User: The target is the outer membrane protein assembly factor BamD, from Zetaproteobacteria.

Target sequence: MNSRYFRIICICLALAASAGCADKKNDFLNDAQREYDAAKKEVQHGQYNTAAMSLEHFSSRYPYSKLAIQAELLRIFAAYKGEEEVLAEVLSQRFIDQHPTHVNVDYAKYMLAMSQYKQRASAEKDPTQNIAAIKSFKALIKDHPDSPYAKQAKARLQSLYNTLATHELTVGKFYYSRDRFVAAANRFQQVVQHYQTTPAIEEALYYLASSYDEMDMKKDARQTAQLLQHNYPKSSWSSKADRFIQ

Starting minibinder: MSSKEKKENYKKVAKFLRKIISKILESIAEDDDDGDDGDDDDDDSMFLIFEAQDALWEADLELLAFA

In silico complex, binder last:
Amino acid sequence: MNSRYFRIICICLALAASAGCADKKNDFLNDAQREYDAAKKEVQHGQYNTAAMSLEHFSSRYPYSKLAIQAELLRIFAAYKGEEEVLAEVLSQRFIDQHPTHVNVDYAKYMLAMSQYKQRASAEKDPTQNIAAIKSFKALIKDHPDSPYAKQAKARLQSLYNTLATHELTVGKFYYSRDRFVAAANRFQQVVQHYQTTPAIEEALYYLASSYDEMDMKKDARQTAQLLQHNYPKSSWSSKADRFIQ
Amino acid sequence: MSSKEKKENYKKVAKFLRKIISKILESIAEDDDDGDDGDDDDDDSMFLIFEAQDALWEADLELLAFA
């Protein structure tokens, strides 16, 4: 048998095997792309829970696809928009833990914080439930200061602080109206210590000074009023605080 | 195209895509000021953010392939 024919037969068999592997790989890649594109279409049509379900285990079905990591992000988005905020939180945290250097990890950190933020609405009387969201927004700002999500996180963080400060101010004013001046002062002091950048700070300083005055603590009242007038000279509360400066 | 030129092109593409994301996020924030819950009022805008992230990931993969 001529060795030339044997080499030709071996080359044909090797080419056939390579073509079969290429066809199988192309079908596998096409399947991943089709499933991903179908899930994106479901999201575009508002079928968020359907998309989140169809993306479950995508990484297990297509472990070598370049789409596997991006499908995890699409599932986070779908869960968030589908009002599955607990799932979106869990998936976001998982993405961050598994892909800490991914170019889109700042998005996952934003979705974590936003998922926690949306959960605050179910507990309107307990502002401490915002602590997780505050922590997550602060971490995003620290870790990714130049991210477009960091700018949005700063706005959300300030809104959370404004809400918490207003709550403390409202509770403090309730105690004040009941002549509970020690309890009132404690609440206004929380605004002064933790929510200095909020609009509530000016009124909190006034009522802290007024609470000290009601407790016959004239030195503390004067010092608090002076702090208010020094830092917020244009505030109407600063004008009202003149009565404590004597 | 040299490795330096590819890295510079990635930086330009990434900067452009992040600018688009920033503009969309600003538009969403303005809608929040209109007194709605403000969490996610524009589904088309949020999807455009996701599309920009797909493009950013593709650009990052191309840079890594040439490193």
């Amino acid at each position: 048998m001529n060795s030339r024919y044997f080499r030709i037969i071996c080359i044909c068999l090797a080419l056939a095997a390579s073509a079969g592997c290429a066809d199988k790989k192309n079908d596998f890649l096409n399947d991943a792309q089709r499933e991903y594109d179908a899930a994106k279409k479901e999201v575009q049509h508002g079928q968020y829970n359907t998309a989140a379900m169809s993306l479950e285990h995508f990484s297990s079905r297509y472990p070598y696809s370049k789409l596997a990591i991006q499908a995890e992000l699409l599932r986070i988005f779908a869960a968030y928009k589908g009002e599955e905020e607990v799932l979106a939180e869990v998936l976001s945290q998982r993405f961050i833990d598994q892909h800490p250097t991914h170019v889109n990890v700042d998005y996952a950190k934003y979705m974590l914080a936003m998922s926690q933020y949306k959960q605050r609405a179910s507990a309107e009387k307990d502002p401490t439930q915002n602590i997780a969201a505050i922590k997550s927004f602060k971490a995003l700002i620290k870790d990714h200061p130049d991210s477009p999500y960091a700018k949005q996180a700063k706005a959300r963080l300030q809104s959370l602080y404004n809400t918490l400060a207003t709550h403390e101010l409202t509770v403090g004013k309730f105690y004040y109206s009941r002549d509970r001046f020690v309890a009132a002062a404690n609440r206004f002091q929380q605004v002064v210590q933790h929510y200095q950048t909020t609009p509530a700070i000016e009124e909190a300083l006034y009522y802290l000074a007024s609470s000290y005055d009601e407790m016959d603590m004239k030195k503390d009242a004067r010092q608090t009023a002076q702090l208010l007038q020094h830092n917020y000279p244009k505030s109407s509360w600063s004008s009202k605080a003149d009565r404590f400066i004597q | 195209m040299s490795s330096k030129e590819k890295k510079e092109n990635y930086k330009k593409v990434a900067k452009f895509l992040r600018k688009i994301i920033s503009k969309i996020l600003e538009s969403i924030a303005e809608d929040d000021d209109d007194g709605d819950d403000g969490d996610d009022d524009d589904d088309d805008s949020m999807f455009l953010i996701f599309e920009a992230q797909d493009a950013l990931w593709e650009a990052d993969l191309e840079l890594l392939a040439f490193a």

All structures and effects on binding discussed here come from computation rather than measurement. What happens with glutamine in place of the binder's Met46?

Model: This mutant is predicted to bind worse than the starting design, which remains the reference, the design each mutant is built from and compared with. Met46, in the binder's second helix, rests against the target's Phe77. With glutamine there is no reliable placement of the binder, so new contacts are unknown. A neutral amide may give up sulfur-aromatic packing without gaining anything in exchange.

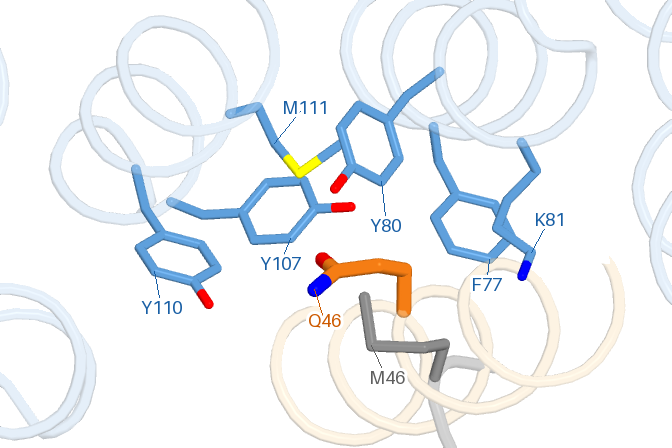
Glutamine in place of Met46, overlaid on the earlier pose near the target's Phe77, Tyr80 and Lys81, with the old side chain gray, the new one orange and target residues blue. Throughout, dashed lines are the polar contacts of just the one model drawn; some don't hold up in repeat predictions, and the text doesn't count them.

User: What about glutamate in place of Arg18, together with isoleucine in place of Phe47?

Model: Predicted affinity falls, and the reference stays. Arg18, in the first helix, forms a salt bridge with the target's Asp106 and leans on Pro148. Phe47, in the second, lies against the target's Lys40, Val43 and Gln44. The mutant's pose is uncertain. Glutamate could repel Asp106 and isoleucine could cover less surface than the ring, but their effects cannot be separated.

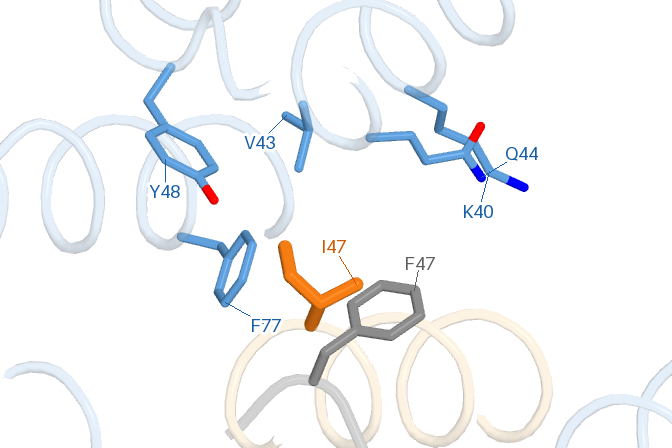
Isoleucine in place of Phe47, with the target's Lys40, Val43, Gln44 and Phe77.

User: And valine in place of Arg18, with alanine in place of Leu25?

Model: That is a poorer predicted binder, so neither substitution is kept. Valine cannot reproduce arginine's salt bridge to the target's Asp106. Leu25, two turns further along the first helix, covers the target's Pro148 and Tyr149, which alanine is probably too short to reach. No trustworthy pose emerges, and either loss could be responsible.

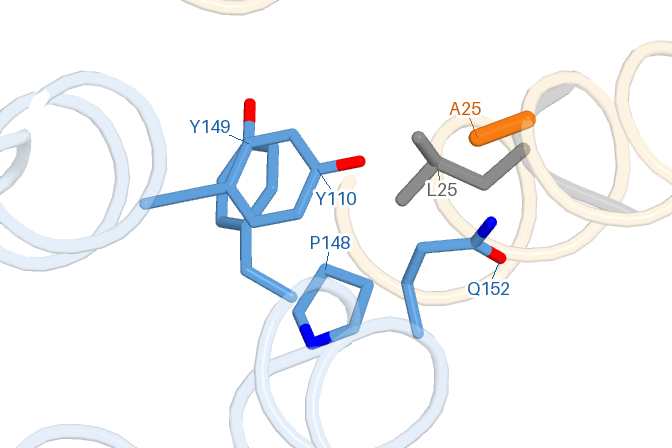
Alanine in place of Leu25, overlaid on the earlier pose beside the target's Tyr110, Pro148, Tyr149 and Gln152.

User: How does serine in place of Ala29 fare, alongside tyrosine in place of Asp32?

Model: Predicted binding is essentially unchanged, and the reference stands. Ala29, in the first helix, only grazes the target's Gln152, whereas serine hydrogen-bonds to it. In the loop, Asp32 trades its salt bridge with the target's Arg156 for tyrosine packing against the same residue. The pose moves, and the binder's Phe50 loses touch with the target's Tyr36. Gains and losses may cancel.

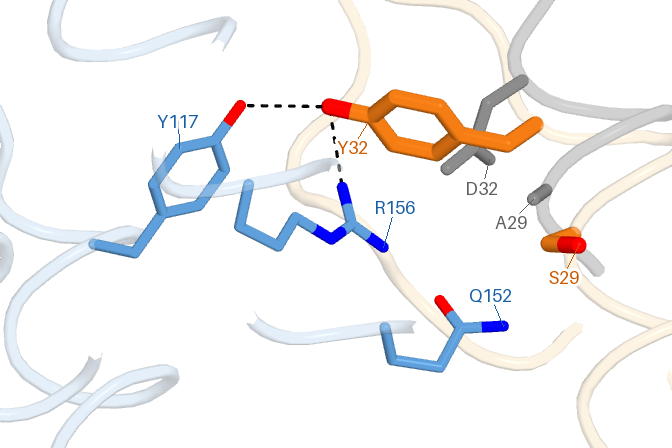
Serine in place of Ala29 and tyrosine in place of Asp32, with the target's Tyr117, Gln152 and Arg156.

User: What does alanine in place of Gln53 do?

Model: Predicted affinity stays about level, so Gln53 is retained. This second-helix residue touches the target's Asn104 and Tyr107 and hydrogen-bonds to Tyr149. Alanine keeps the Tyr107 contact and a backbone hydrogen bond to Asn104, but loses the rest. As the binder resettles, its Leu25, Phe47 and Ile49 pick up contacts with target aromatic rings, while its Phe50 and Trp57 give up others. That repacking may make up for the missing amide.

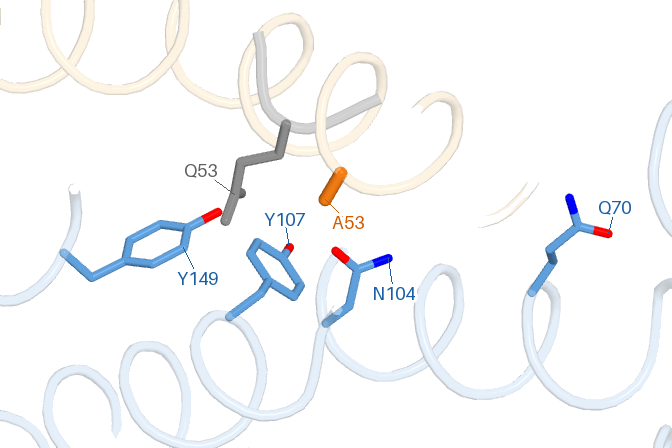
Alanine in place of Gln53, with the target's Gln70, Asn104, Tyr107 and Tyr149.

User: What about tryptophan in place of Phe47?

Model: This mutant is predicted to bind better and becomes the reference. Tryptophan keeps phenylalanine's contacts with the target's Lys40, Val43 and Gln44 and also reaches Leu74 and Phe77, suggesting that the larger ring fills this hydrophobic patch more fully. The pose adjusts too: the binder's Met46, Ile49 and Phe50 now meet the target's Tyr80, Tyr107 and Phe77, respectively. Phe50 leaves the target's Tyr36, and the binder's Gln53 and Trp57 lose hydrogen bonding, costs that the added packing seems to outweigh.

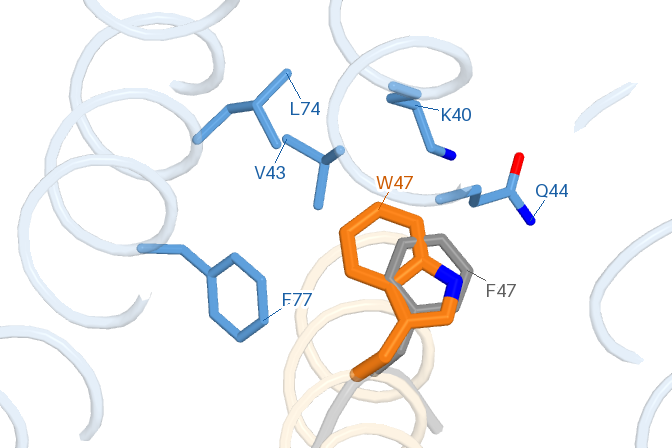
Tryptophan in place of Phe47, with the target's Lys40, Val43, Gln44, Leu74 and Phe77.

User: And leucine in place of Phe50?

Model: Predicted binding is sharply reduced, and the Trp47 design stays the reference. Phe50, one turn from Trp47, nestles among the target's Leu73, Leu74, Phe77 and Tyr107. With leucine, the binder has no dependable pose. Hydrophobicity alone appears insufficient here, and the site probably needs the size and flat face of a ring.

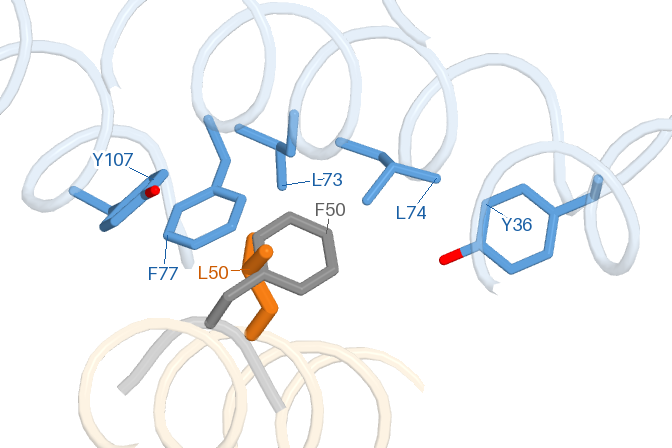
Leucine in place of Phe50, with the target's Tyr36, Leu73, Leu74, Phe77 and Tyr107.

User: How about tryptophan in place of Glu51?

Model: It is a much poorer predicted binder and is dropped. Glu51, in the second helix, only brushes the target's Lys40 in the reference, though they form a salt bridge in the starting design. The mutant cannot be placed with confidence. So light a contact hardly explains so large a fall, but losing the negative charge near Lys40, or crowding by the bulky ring, could contribute.

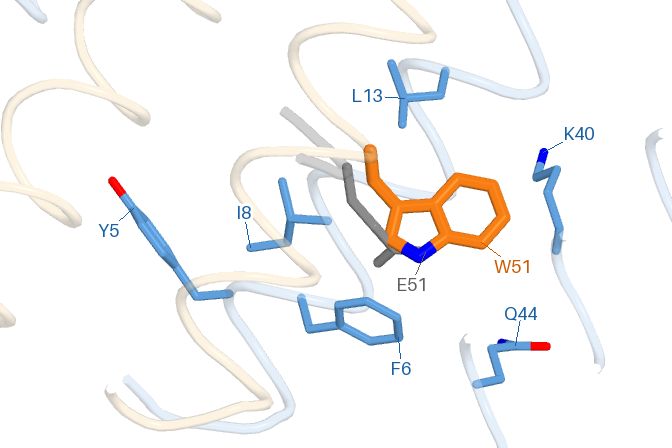
Tryptophan in place of Glu51, with the target's Tyr5, Phe6, Ile8, Lys40 and Gln44.

User: What follows from alanine in place of Lys15?

Model: Predicted binding is about the same, so the reference is kept. Neither lysine nor alanine at this first-helix position makes lasting contact with the target. The pose shifts, but the side chain seems to matter little.

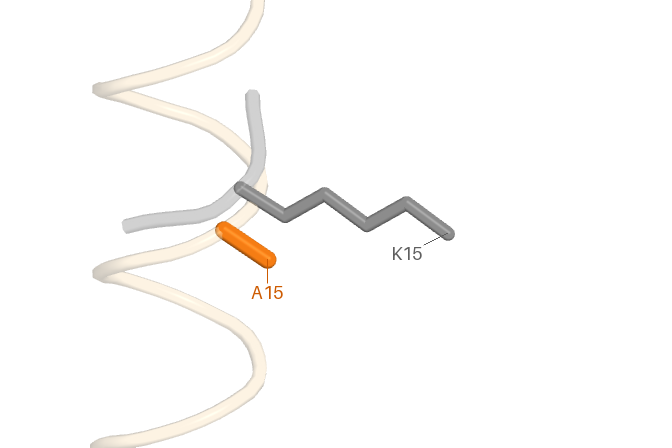
Alanine in place of Lys15, with no target residue near enough to be drawn.

User: And glutamine in place of Asp43?

Model: Predicted affinity hardly moves, and Asp43 stays. This second-helix aspartate hydrogen-bonds to the target's Tyr48 and forms a salt bridge with Lys81. Glutamine holds neither partner in the shifted pose. Those polar contacts look dispensable, perhaps because water can satisfy the same groups.

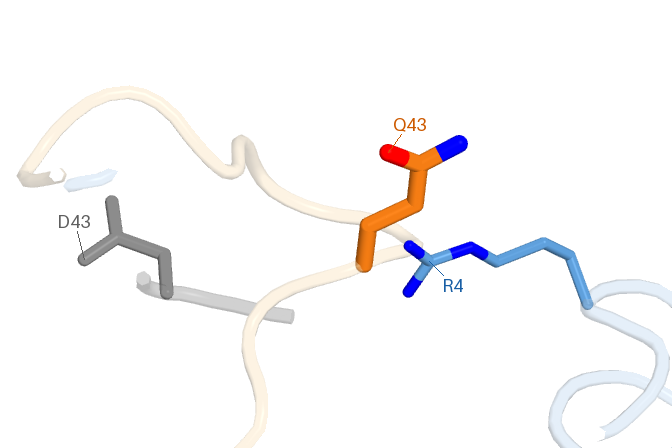
Glutamine in place of Asp43, with the old binder overlaid on the new pose and the target's Arg4 drawn.

User: What about lysine in place of Glu58?

Model: Predicted affinity rises, and the new reference carries both Trp47 and Lys58. Glu58, in the second helix, makes only glancing contact with the target's Ala14, and lysine has no persistent partner, so the contacts do not explain the gain. One possibility is that reversing a charge eases repulsion within this very acidic binder.

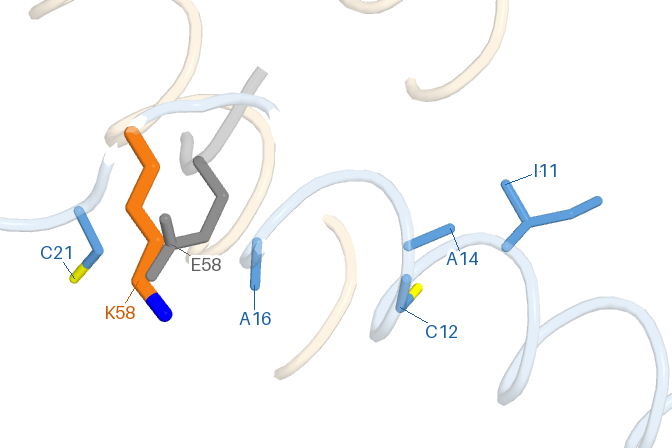
Lysine in place of Glu58, with the target's Ile11, Cys12, Ala14, Ala16 and Cys21.

User: How does glutamate in place of Tyr10 do, with tyrosine in place of Phe16?

Model: The mutant is predicted to bind worse, leaving the reference as it is. Both positions are in the first helix. Tyr10 lies against the target's Ala19 and hydrogen-bonds to its backbone, and glutamate does neither. Position 16 stays clear of the target with either ring. Losing Tyr10 is the more visible explanation, though an effect of Tyr16 on the binder's own fold cannot be excluded.

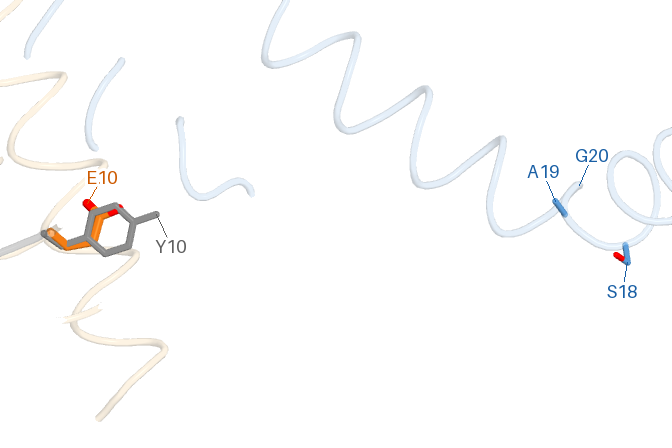
Glutamate in place of Tyr10, with the target's Ser18, Ala19 and Gly20.

User: What happens with glycine in place of Leu25?

Model: Predicted affinity falls steeply, so leucine stays. In the reference, Leu25 fits against the target's Tyr110, Pro148, Tyr149 and Gln152, while the mutant finds no convincing pose. Glycine removes the whole side chain and tends to loosen helices, so both the packing and its support probably suffer.

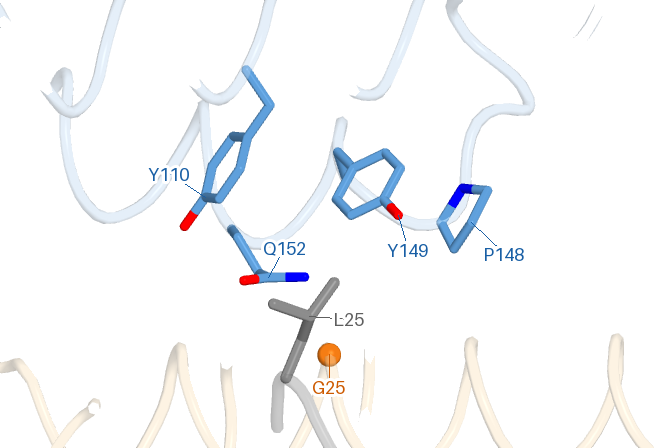
Glycine in place of Leu25, with the target's Tyr110, Pro148, Tyr149 and Gln152.

User: And glutamine in place of Leu17, plus proline in place of Leu25?

Model: This one is predicted to bind far worse and is set aside. Leu17, also in the first helix, scarcely meets the target's Cys12. The mutant's placement is unreliable, but proline would be expected to disrupt the helix and forfeit leucine's fit against the target's Tyr110 and Tyr149. That agrees with the glycine result, although Gln17 may share the blame.

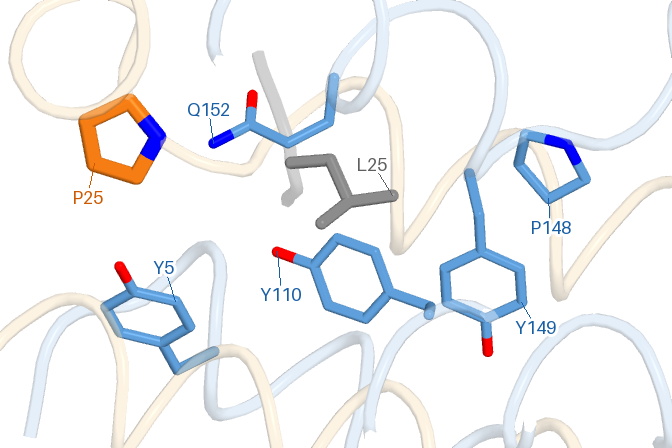
Proline in place of Leu25, overlaid on the earlier pose near the target's Tyr110, Pro148, Tyr149 and Gln152.

User: What about alanine in place of Ile21, with leucine in place of Phe50?

Model: Predicted binding is greatly reduced, and the reference holds. Ile21 sits a turn from Leu25 and shares the target's Pro148 and Tyr149 with it, while Phe50 fills the site around Leu73 and Phe77. Both side chains shrink, and no clear pose remains. Leu50 already causes a large predicted loss alone, so this says little about Ala21.

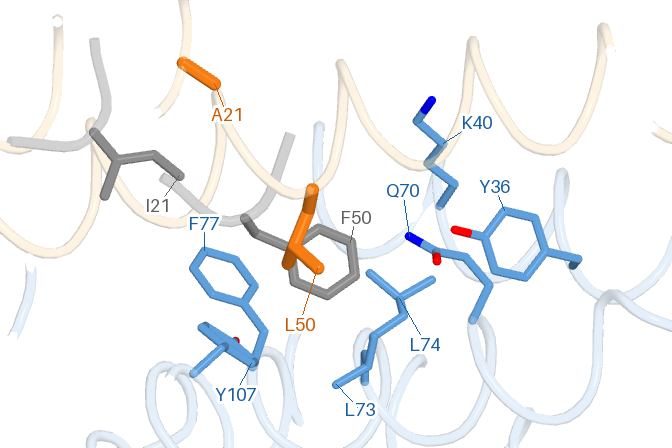
Leucine in place of Phe50 and alanine in place of Ile21, with the target's Leu73, Leu74, Phe77 and Tyr107.

User: How about lysine in place of Ala14, together with glutamate in place of Met46?

Model: This is a better predicted binder, and both substitutions enter the reference. Ala14, in the first helix, has no stable target contact, and lysine just reaches the target's Val103. Met46 touches the target's Phe77 and Tyr80; glutamate lets go of Tyr80, keeps Phe77 and adds a salt bridge with Lys81. The binder's Trp57 also gains contact with Val103. A charge that pairs with Lys81 could explain why glutamate is accommodated where neutral glutamine is not, but the reference differs and Lys14 arrives with it, so neither substitution can take sole credit.

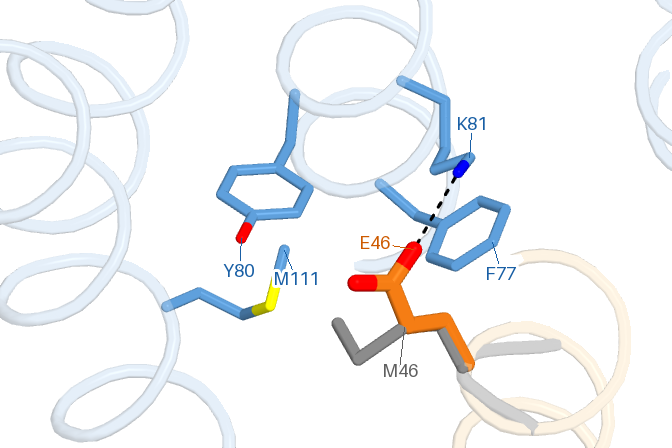
Glutamate in place of Met46, with the target's Phe77, Tyr80, Lys81 and Met111.

User: And glutamate in place of Ile49, with isoleucine in place of Glu51?

Model: Predicted affinity drops a long way, and the reference is unchanged. In the second helix, Ile49 lies against the target's Tyr107 and Tyr149, and Glu51 now forms a salt bridge with Lys40. The mutant's pose is too doubtful to interpret. It probably puts a charge on an aromatic surface while removing one that suits a lysine, and either could be costly.

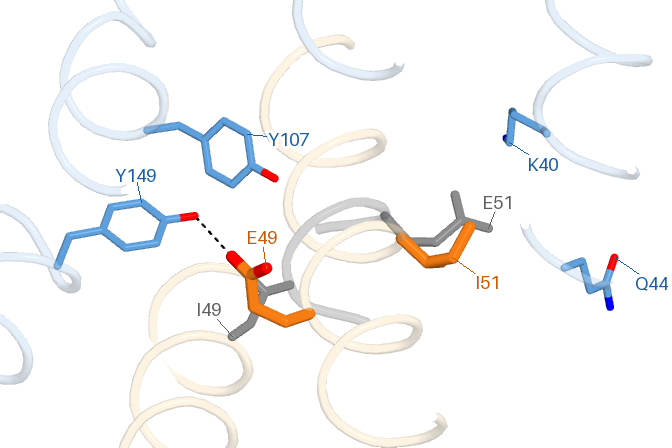
Glutamate in place of Ile49 and isoleucine in place of Glu51, with the target's Lys40, Gln44, Tyr107 and Tyr149.

User: Which design comes out best overall?

Model: The one carrying Lys14, Glu46, Trp47 and Lys58. It is predicted to bind far better than the starting design, with a confidently modelled interface.

Final sequence: MSSKEKKENYKKVKKFLRKIISKILESIAEDDDDGDDGDDDDDDSEWLIFEAQDALWKADLELLAFA

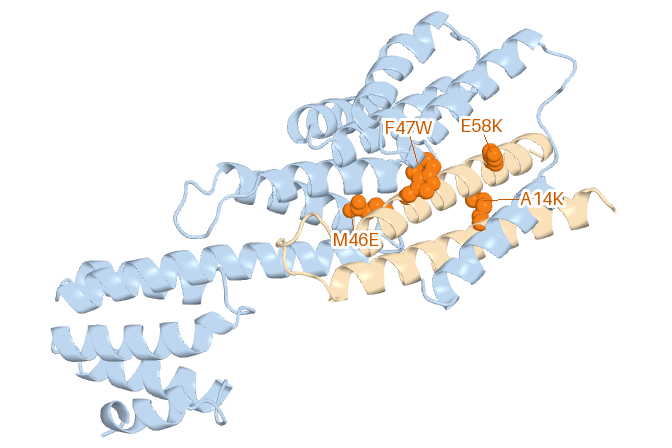
The whole final complex, with the target pale blue, the binder pale orange and side chains that differ from the start as orange spheres.

User: What does this target want from a binder?

Model: The predictions favor large aromatic side chains on the second helix: tryptophan at 47, spanning the target's Val43, Leu74 and Phe77, and phenylalanine at 50, among Leu73, Leu74, Phe77 and Tyr107. They also favor leucine at 25, against the target's Tyr110 and Tyr149. The binder's Ile21 and Ile49 extend that hydrophobic cover and Tyr10 meets the target's Ala19, though these are only changed in pairs.

Around this packing, the favored design pairs acids with target lysines: Glu46 with Lys81, and Glu51 and Asp54 with Lys40. Asp54 is never varied, nor is Trp57, which lies against the target's Lys66, Leu67, Gln70 and Val103, so their importance rests on the modelled contacts alone. Lysine is preferred to glutamate at 58 for no clear structural reason, and binder positions 15, 43 and 53 tolerate the changes tried.

The predictions argue against shrinking Phe50, removing Leu25's side chain, and putting neutral glutamine at 46 or bulky tryptophan at 51. Less certainly, they discourage proline at 25, a charge at 49 and giving up Arg18.